User: How does this 88-residue minibinder sit on its target, a bacterial pyridoxamine 5'-phosphate oxidase N-terminal domain-containing protein?

Target: MRRNLTLDDIGDLLELPLVAVLGLHRSDGSILLSPVWHEFRDGGFNVWVSLEGQGKLRLIERDPHISLVVCESADPYRGVEMRGEAQVQHSGYRELVRRTSHRYMTDAAEADAFADSMPDEGPVIRLEPGHLRIWDYAE

Starting design: SPLTPDQAVKLMESILQTIVNEDDGLDPEDVEEIAKDIKKVLNFKGFDVKEKDIDITEKGIEVIFSHDGHKYYALYGADETVKVELIQ

Structure prediction before any mutation:
């Protein structure tokens, strides 16, 4: 296992279409773990929120300190966790939905159809650059 | 809407299940905001429901909706599932 890693050391991990897990504080003190599509940009993460997922915004409003993890489920089991402060933005929603749809879906026409089915506007969770935990089990 | 009654029922079940899967659930302090969110989702998906048709109680989430001349009652309840019943 490699030690003292930075984001540069894990190469393309954050460019792969790996589902991330978002960690939020629930109102009862337990943890909400939510699978999400992510975009790593400007040292932080962007996550768009569906109409069905609006409750996440209330959790962030109450406690903006959140976690996000991206990891491989196969060798070399690379991963990164970021813990930090989140903000809710309303700009860039459609563009983010479209970019992530094309990244996570194999068929471009299906990705466009999915993105077109989403609202014209919506919330984006922005996790600002924060505390990193990085691992790589390659030899 | 070109949906059959069965398709409309299945869509309502799917929407409500997705909301509860994505949300922290039914905090009593957030009831009015949760009801507004549910209305937004349902209206976006083609159901013409009003806030008065949505109720959040100790039973769970209750929605009364109409489709193709029929009236339905949807409940997300204590067993953490969604059920939809024809009522008129």
């Amino acid at each position: 296992m490699r030690r003292n890693l930075t984001l540069d050391d894990i190469g393309d991990l954050l460019e792969l279409p790996l589902v991330a897990v978002l960690g939020l504080h629930r109102s009862d003190g337990s943890i909400l773990l939510s699978p999400v599509w992510h975009e790593f940009r400007d040292g932080g993460f962007n996550v768009w929120v569906s109409l069905e997922g609006q409750g996440k915004l209330r959790l962030i409003e109450r406690d903006p300190h959140i976690s996000l993890v991206v990891c491989e489920s196969a060798d070399p089991y690379r991963g990164v966790e970021m813990r930090g402060e989140a903000q809710v933005q309303h700009s860039g929603y459609r563009e983010l939905v479209r970019r992530t749809s094309h990244r996570y879906m194999t068929d471009a026409a299906e990705a466009d159809a999915f993105a077109d089915s989403m609202p014209d506007e919506g919330p984006v969770i922005r996790l600002e650059p924060g505390h990193l935990r990085i691992w790589d089990y390659a030899e | 809407s070109p949906l059959t009654p069965d398709q409309a029922v299945k869509l309502m079940e799917s929407i409500l299940q997705t909301i509860v899967n994505e949300d922290d659930g039914l905090d009593p302090e957030d009831v009015e905001e949760i009801a507004k969110d549910i209305k937004k989702v349902l209206n976006f998906k083609g159901f013409d429901v009003k806030e008065k048709d949505i109720d959040i109680t100790e039973k769970g989430i209750e929605v009364i909706f109409s489709h193709d001349g029929h009236k339905y009652y949807a409940l997300y309840g204590a067993d953490e599932t969604v059920k939809v019943e024809l009522i008129q």

Reply: All structures and binding effects here are model predictions, so experiments might show something different. The binder's first helix rests against target Glu52, and the following loop pairs Asp23 and Asp24 with target Arg58 and Arg26, respectively. In the binder's second helix, Asp30 and Asp37 form salt bridges to target Arg58, Lys45 pairs with target Glu52, and Phe44 covers target Leu51, Met118 and Pro119. Each step alters the template, meaning the best design so far.

User: What does p.Val41Ala do?

Reply: Predicted binding is essentially unchanged, and the template stays. This second-helix residue keeps touching target Leu51, but the shorter alanine no longer reaches target Glu52.

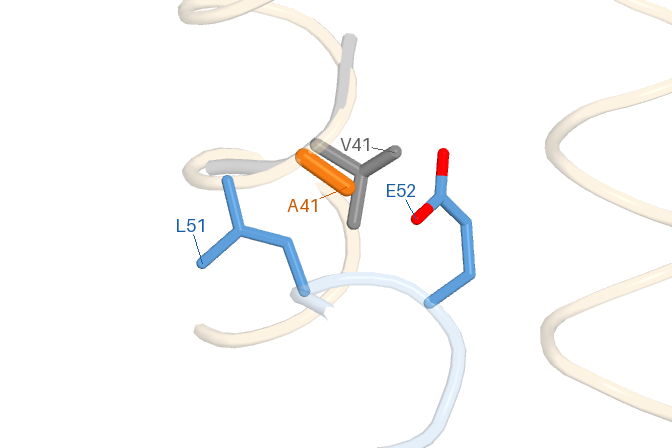
Binder p.Val41Ala beside target Leu51 and Glu52, with the old side chain gray, the new one orange and target residues blue. Here and below, any dashes link polar atoms that lie close in one sampled model; the text goes by what most predictions agree on, which may be fewer bonds.

User: What about p.Thr18Ile with p.Asp27Lys?

Reply: The pair is predicted to boost binding greatly and enters the template. In the first helix, binder Ile18 meets target Glu52 as threonine does. In the loop, Lys27 hydrogen-bonds to target Ser27, which aspartate only grazes, and the nearby backbone gains hydrogen bonds to target Arg26. This step alone cannot divide the credit.

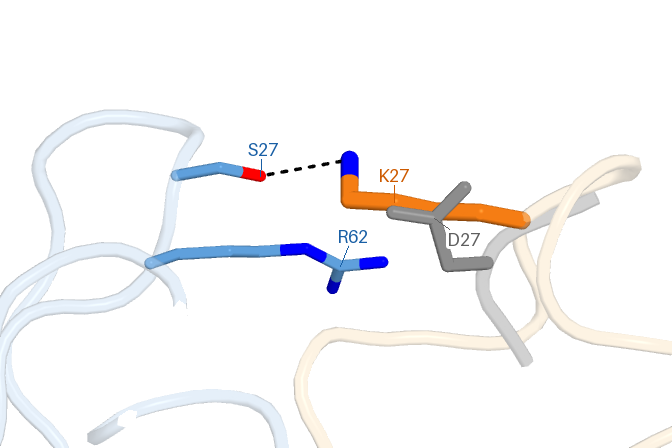
Binder p.Asp27Lys with target Ser27 and Arg62.

User: And p.Ile15Val, p.Glu22Trp and p.Asp30Lys together?

Reply: They are expected to hurt badly. At the first helix's end, binder Trp22 lies against target Ser34 and Lys56 but lacks glutamate's side-chain hydrogen bond and salt bridge to them. Binder Lys30 gives up target Arg58 and Arg62, and binder Val15 loses a faint contact with target Glu52. Removing acids from a basic surface is a plausible cause.

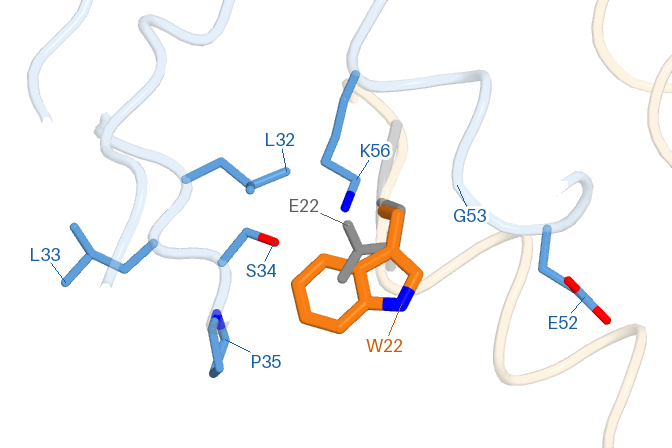
Binder p.Glu22Trp near target Leu32, Ser34, Gly53 and Lys56.

User: How does p.His67Tyr fare?

Reply: This change is expected to help and is carried forward. Neither side chain at this second-strand position holds a target contact. Binder Asp37 gains contact with target Gln54, so the effect may be indirect, but the contacts do not establish why.

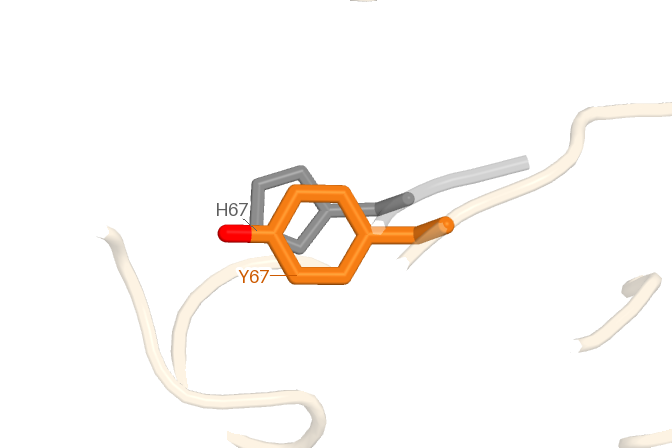
Binder p.His67Tyr, with no target residue close enough to draw.

User: What happens with p.Asp24Trp?

Reply: It is predicted to diminish binding sharply. The binder's loop aspartate hydrogen-bonds to target Ser27 and pairs with target Arg62. Tryptophan instead lies against target Glu52, Gln54 and Gly55, apparently a poor exchange for that polar network.

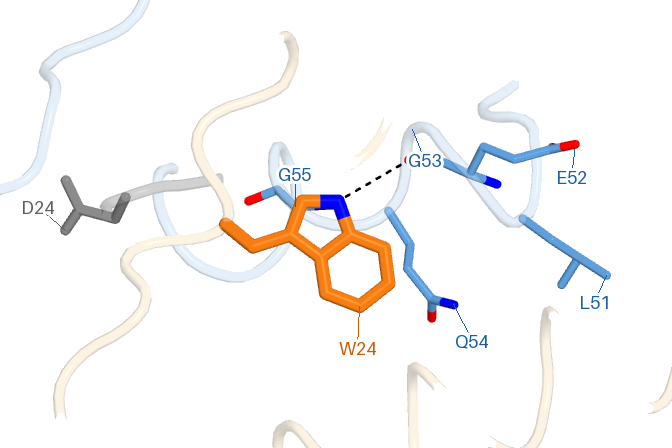
Binder p.Asp24Trp near target Glu52, Gln54 and Gly55, with the old binder overlaid on the new pose.

User: And the reversal p.Lys27Asp?

Reply: Restoring aspartate is expected to hurt greatly, which isolates the value of binder Lys27. Both residues hydrogen-bond to target Ser27 here, but with aspartate, binder Asn21 and Asp23 lose their backbone bonds to target Arg26. Lysine may help position this otherwise acidic loop.

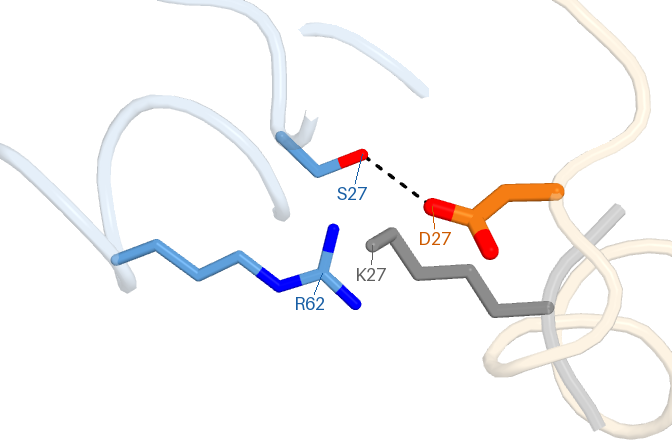
Binder p.Lys27Asp with target Ser27 and Arg62.

User: What comes of p.Glu33Ile plus p.Lys40Asp?

Reply: Together they are predicted to diminish binding severely, leaving no reliable placement for the binder. In the template's second helix, Glu33 pairs with target Arg58 and Lys40 leans on target Leu51. Disturbing either could be responsible.

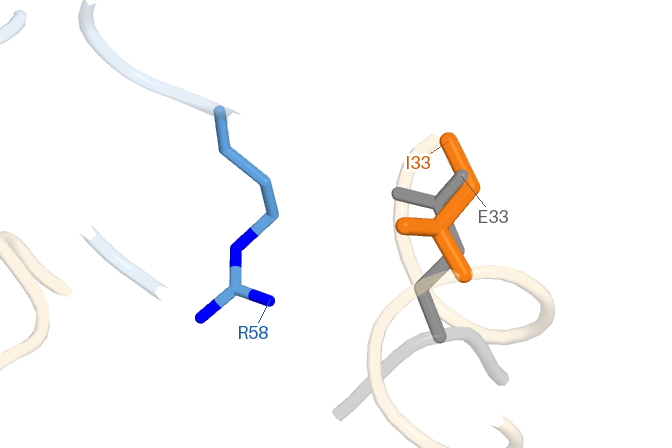
Binder p.Glu33Ile beside target Arg58.

User: How about p.Ile19Arg, p.Glu22Ser and p.Val41Ile?

Reply: This step is expected to hurt badly, and the binding arrangement becomes uncertain. The template's Ile19 and Val41 both touch target Glu52, while its Glu22 forms a salt bridge to target Lys56. Serine cannot supply that charge, though the changes are not separated.

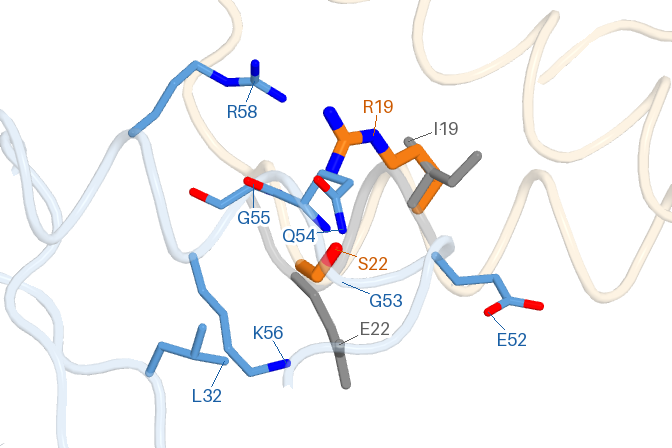
Binder p.Glu22Ser and p.Ile19Arg, overlaid on the earlier pose near target Glu52 and Lys56.

User: What does p.Ile34Trp do alone?

Reply: It is predicted to diminish binding greatly, with no dependable bound structure. Binder Ile34, in the second helix, only brushes target Arg58, so the bulky ring may be upsetting the binder's own packing.

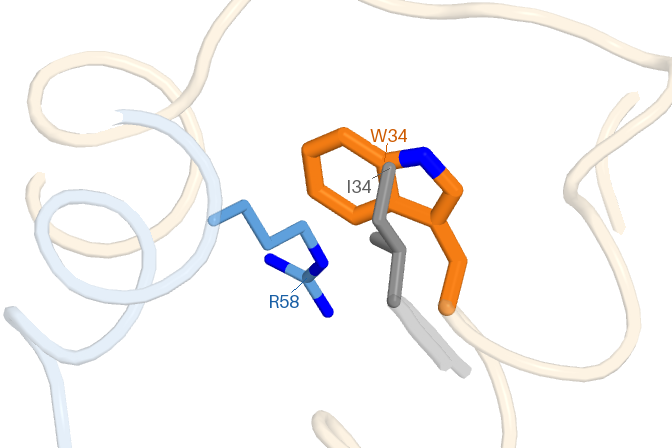
Binder p.Ile34Trp beside target Arg58.

User: And p.Glu29Tyr with p.Val41His?

Reply: These are expected to hurt severely, leaving the binder's position unresolved. The template's Glu29 just reaches target Arg62, and its Val41 sits against target Leu51 and Glu52. Larger rings may fit poorly, but there are no trustworthy new contacts to examine.

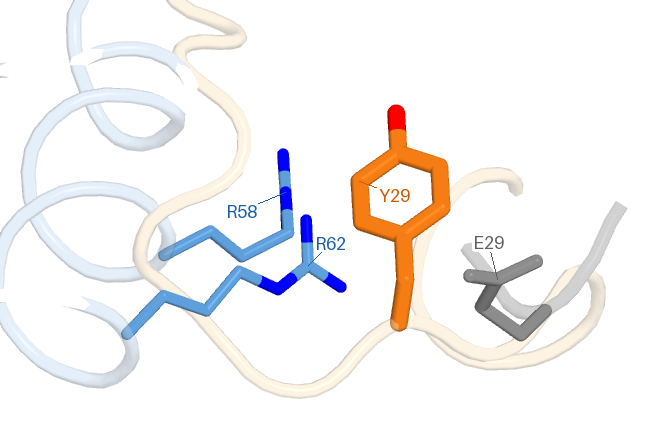
Binder p.Glu29Tyr, overlaid on the earlier pose near target Arg58 and Arg62.

User: What is the effect of p.Lys45Gln?

Reply: Glutamine is predicted to diminish binding sharply. Being neutral, it loses lysine's salt bridge to target Glu52. The binder shifts and sheds backbone hydrogen bonds to target Arg26 and Lys56, suggesting that the charge helps orient this template.

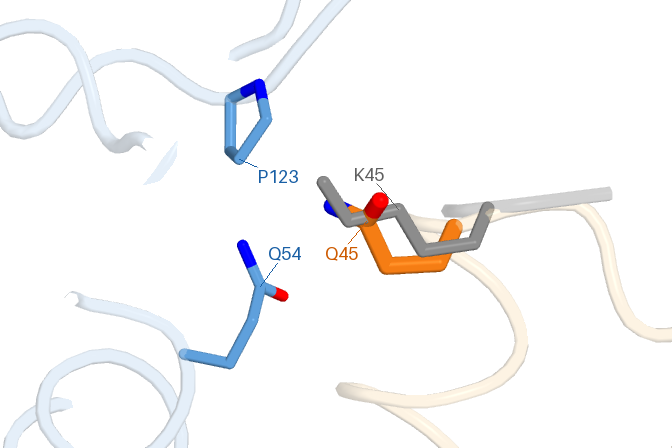
Binder p.Lys45Gln near target Gln54 and Pro123, with the old binder overlaid on the new pose.

User: What about p.Glu29Gln and p.Ile34Gln?

Reply: The combination is expected to hurt greatly, and no convincing complex emerges. The original residues only skim target Arg62 and Arg58, respectively, so their contacts explain little.

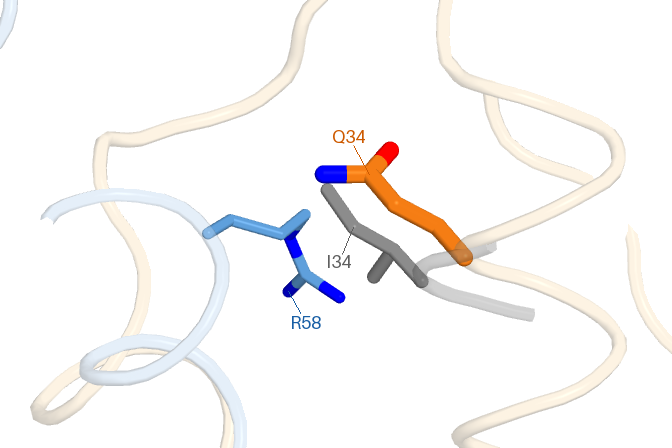
Binder p.Ile34Gln beside target Arg58.

User: How do p.Ile18Thr, p.Val41Ala and p.Phe65Ala fare?

Reply: They are predicted to boost binding, and all three join the template. Binder Thr18 still meets target Glu52, binder Ala41 retains only a faint touch on target Leu51, and second-strand position 65 has no lasting target contact either way. Elsewhere, binder Glu22 gains a hydrogen bond to target Ser34 and binder Asp24 a salt bridge to target Arg26, though some backbone bonds disappear. The smaller residues may let the binder settle differently, but none earns individual credit.

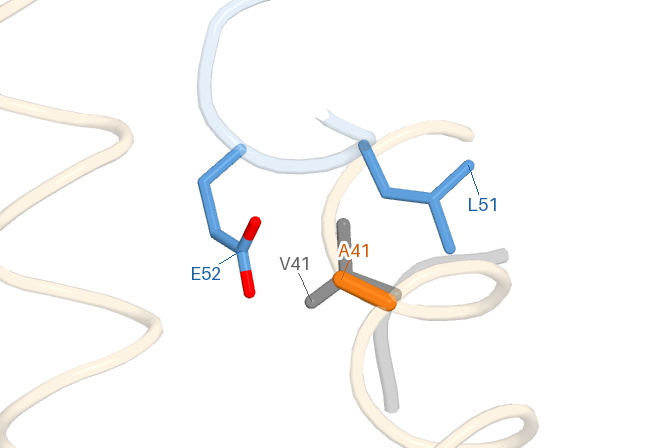
Binder p.Val41Ala with target Leu51 and Glu52.

User: And p.Asp23Met, p.Glu33Gln and p.Asp37Glu?

Reply: That set is expected to hurt badly. All three face target Arg58: binder Met23 touches it without aspartate's salt bridge, Gln33 nearly loses contact, and Glu37 preserves its bridge. Reduced negative charge around this arginine is a likely explanation.

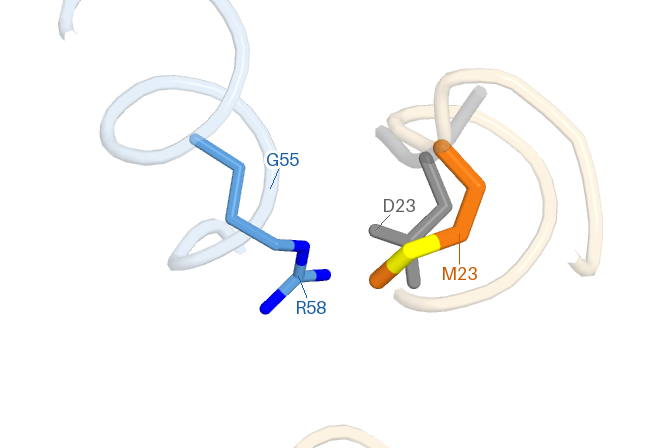
Binder p.Asp23Met near target Gly55 and Arg58.

User: What follows from p.Thr18Arg, p.Glu22Asn and p.Asp24Tyr?

Reply: Binding is predicted to diminish greatly. Binder Arg18 adds a salt bridge to target Glu52, but binder Asn22 loses target Ser34 and Lys56. Binder Tyr24 trades polar links to target Arg26, Ser27 and Arg62 mostly for packing elsewhere. As with tryptophan, an aromatic ring seems unable to replace this aspartate.

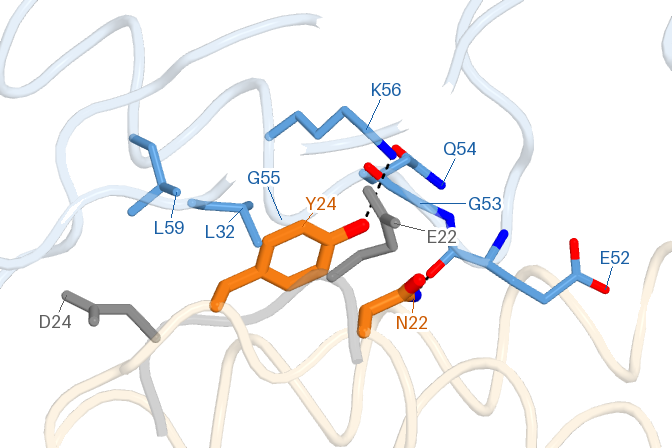
Binder p.Asp24Tyr and p.Glu22Asn near target Leu32, Glu52, Gly53, Lys56 and Leu59.

User: What about p.Asp23Leu by itself?

Reply: Leucine is expected to hurt severely. The backbone hydrogen bond to target Arg26 survives, but the salt bridge to target Arg58 goes, and binder Asp30 and Glu33 also lose that arginine. Consistent with the methionine variant, this points to a need for the charge.

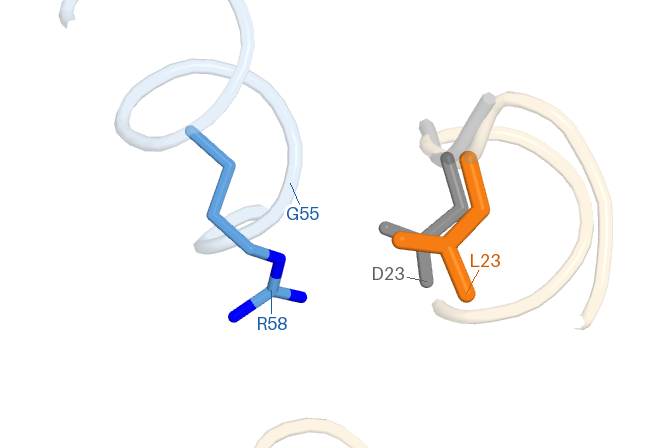
Binder p.Asp23Leu near target Gly55 and Arg58.

User: How about p.Glu22Asn, p.Asp37Trp and p.Phe44Asn?

Reply: This step is predicted to diminish binding drastically, and the binder cannot be placed with confidence. It removes acids that pair with target Lys56 and Arg58, plus the ring covering the patch around target Met118. Any of these losses could contribute.

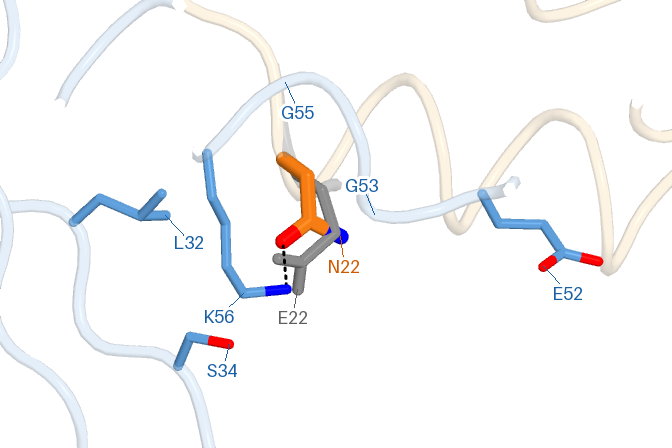
Binder p.Glu22Asn near target Ser34, Gly53 and Lys56.

User: And p.Ile34Glu?

Reply: It is expected to hurt, so the template stays. Glutamate turns a glancing contact with target Arg58 into a salt bridge, which does not explain the decline. Taken with the tryptophan and glutamine variants, it suggests that isoleucine suits the binder's own fold.

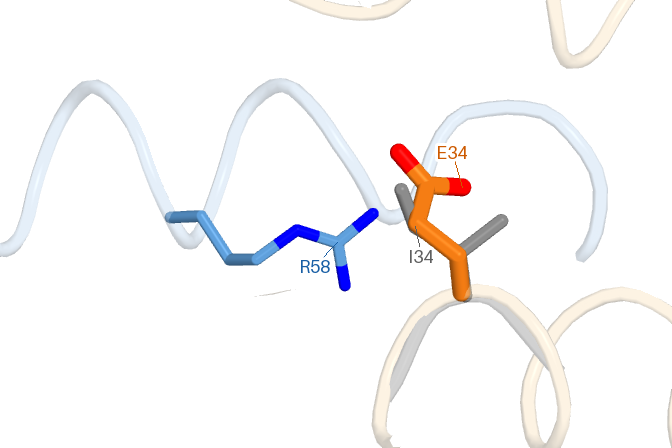
Binder p.Ile34Glu beside target Arg58.

User: Which design is best overall, and what does this target want?

Reply: The best carries p.Asp27Lys, p.Val41Ala, p.Phe65Ala and p.His67Tyr. Together they are predicted to boost binding greatly over the start, with a confidently modelled interface.

Final design: SPLTPDQAVKLMESILQTIVNEDDGLKPEDVEEIAKDIKKALNFKGFDVKEKDIDITEKGIEVIASYDGHKYYALYGADETVKVELIQ

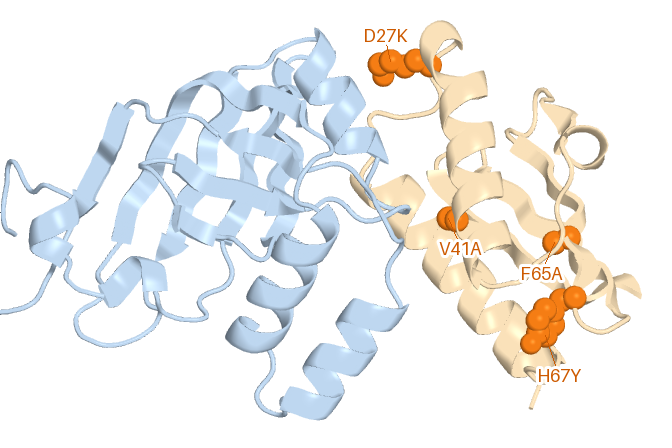
The whole final complex, with the target pale blue, the binder pale orange and side chains that differ from the start as orange spheres.

The predictions favor acidic side chains facing the target's basic patch. Binder Glu22 meets target Ser34 and Lys56, binder Asp23 pairs with target Arg58, and binder Asp24 links target Arg26, Ser27 and Arg62. Single changes support both aspartates, while evidence for binder Glu22, Asp30, Glu33 and Asp37 comes from contacts and combined changes. The same caution applies to binder Phe44, whose ring covers target Leu51, Met118 and Pro119.

On the binder, they also favor lysine at 27, tyrosine at 67, isoleucine at 34 and lysine at 45, although Lys45's salt bridge is absent from the final interface. A small residue is tolerated at 41. They disfavor hydrophobic or aromatic replacements for Asp23 and Asp24, and bulky or polar replacements for Ile34, even one that adds a salt bridge.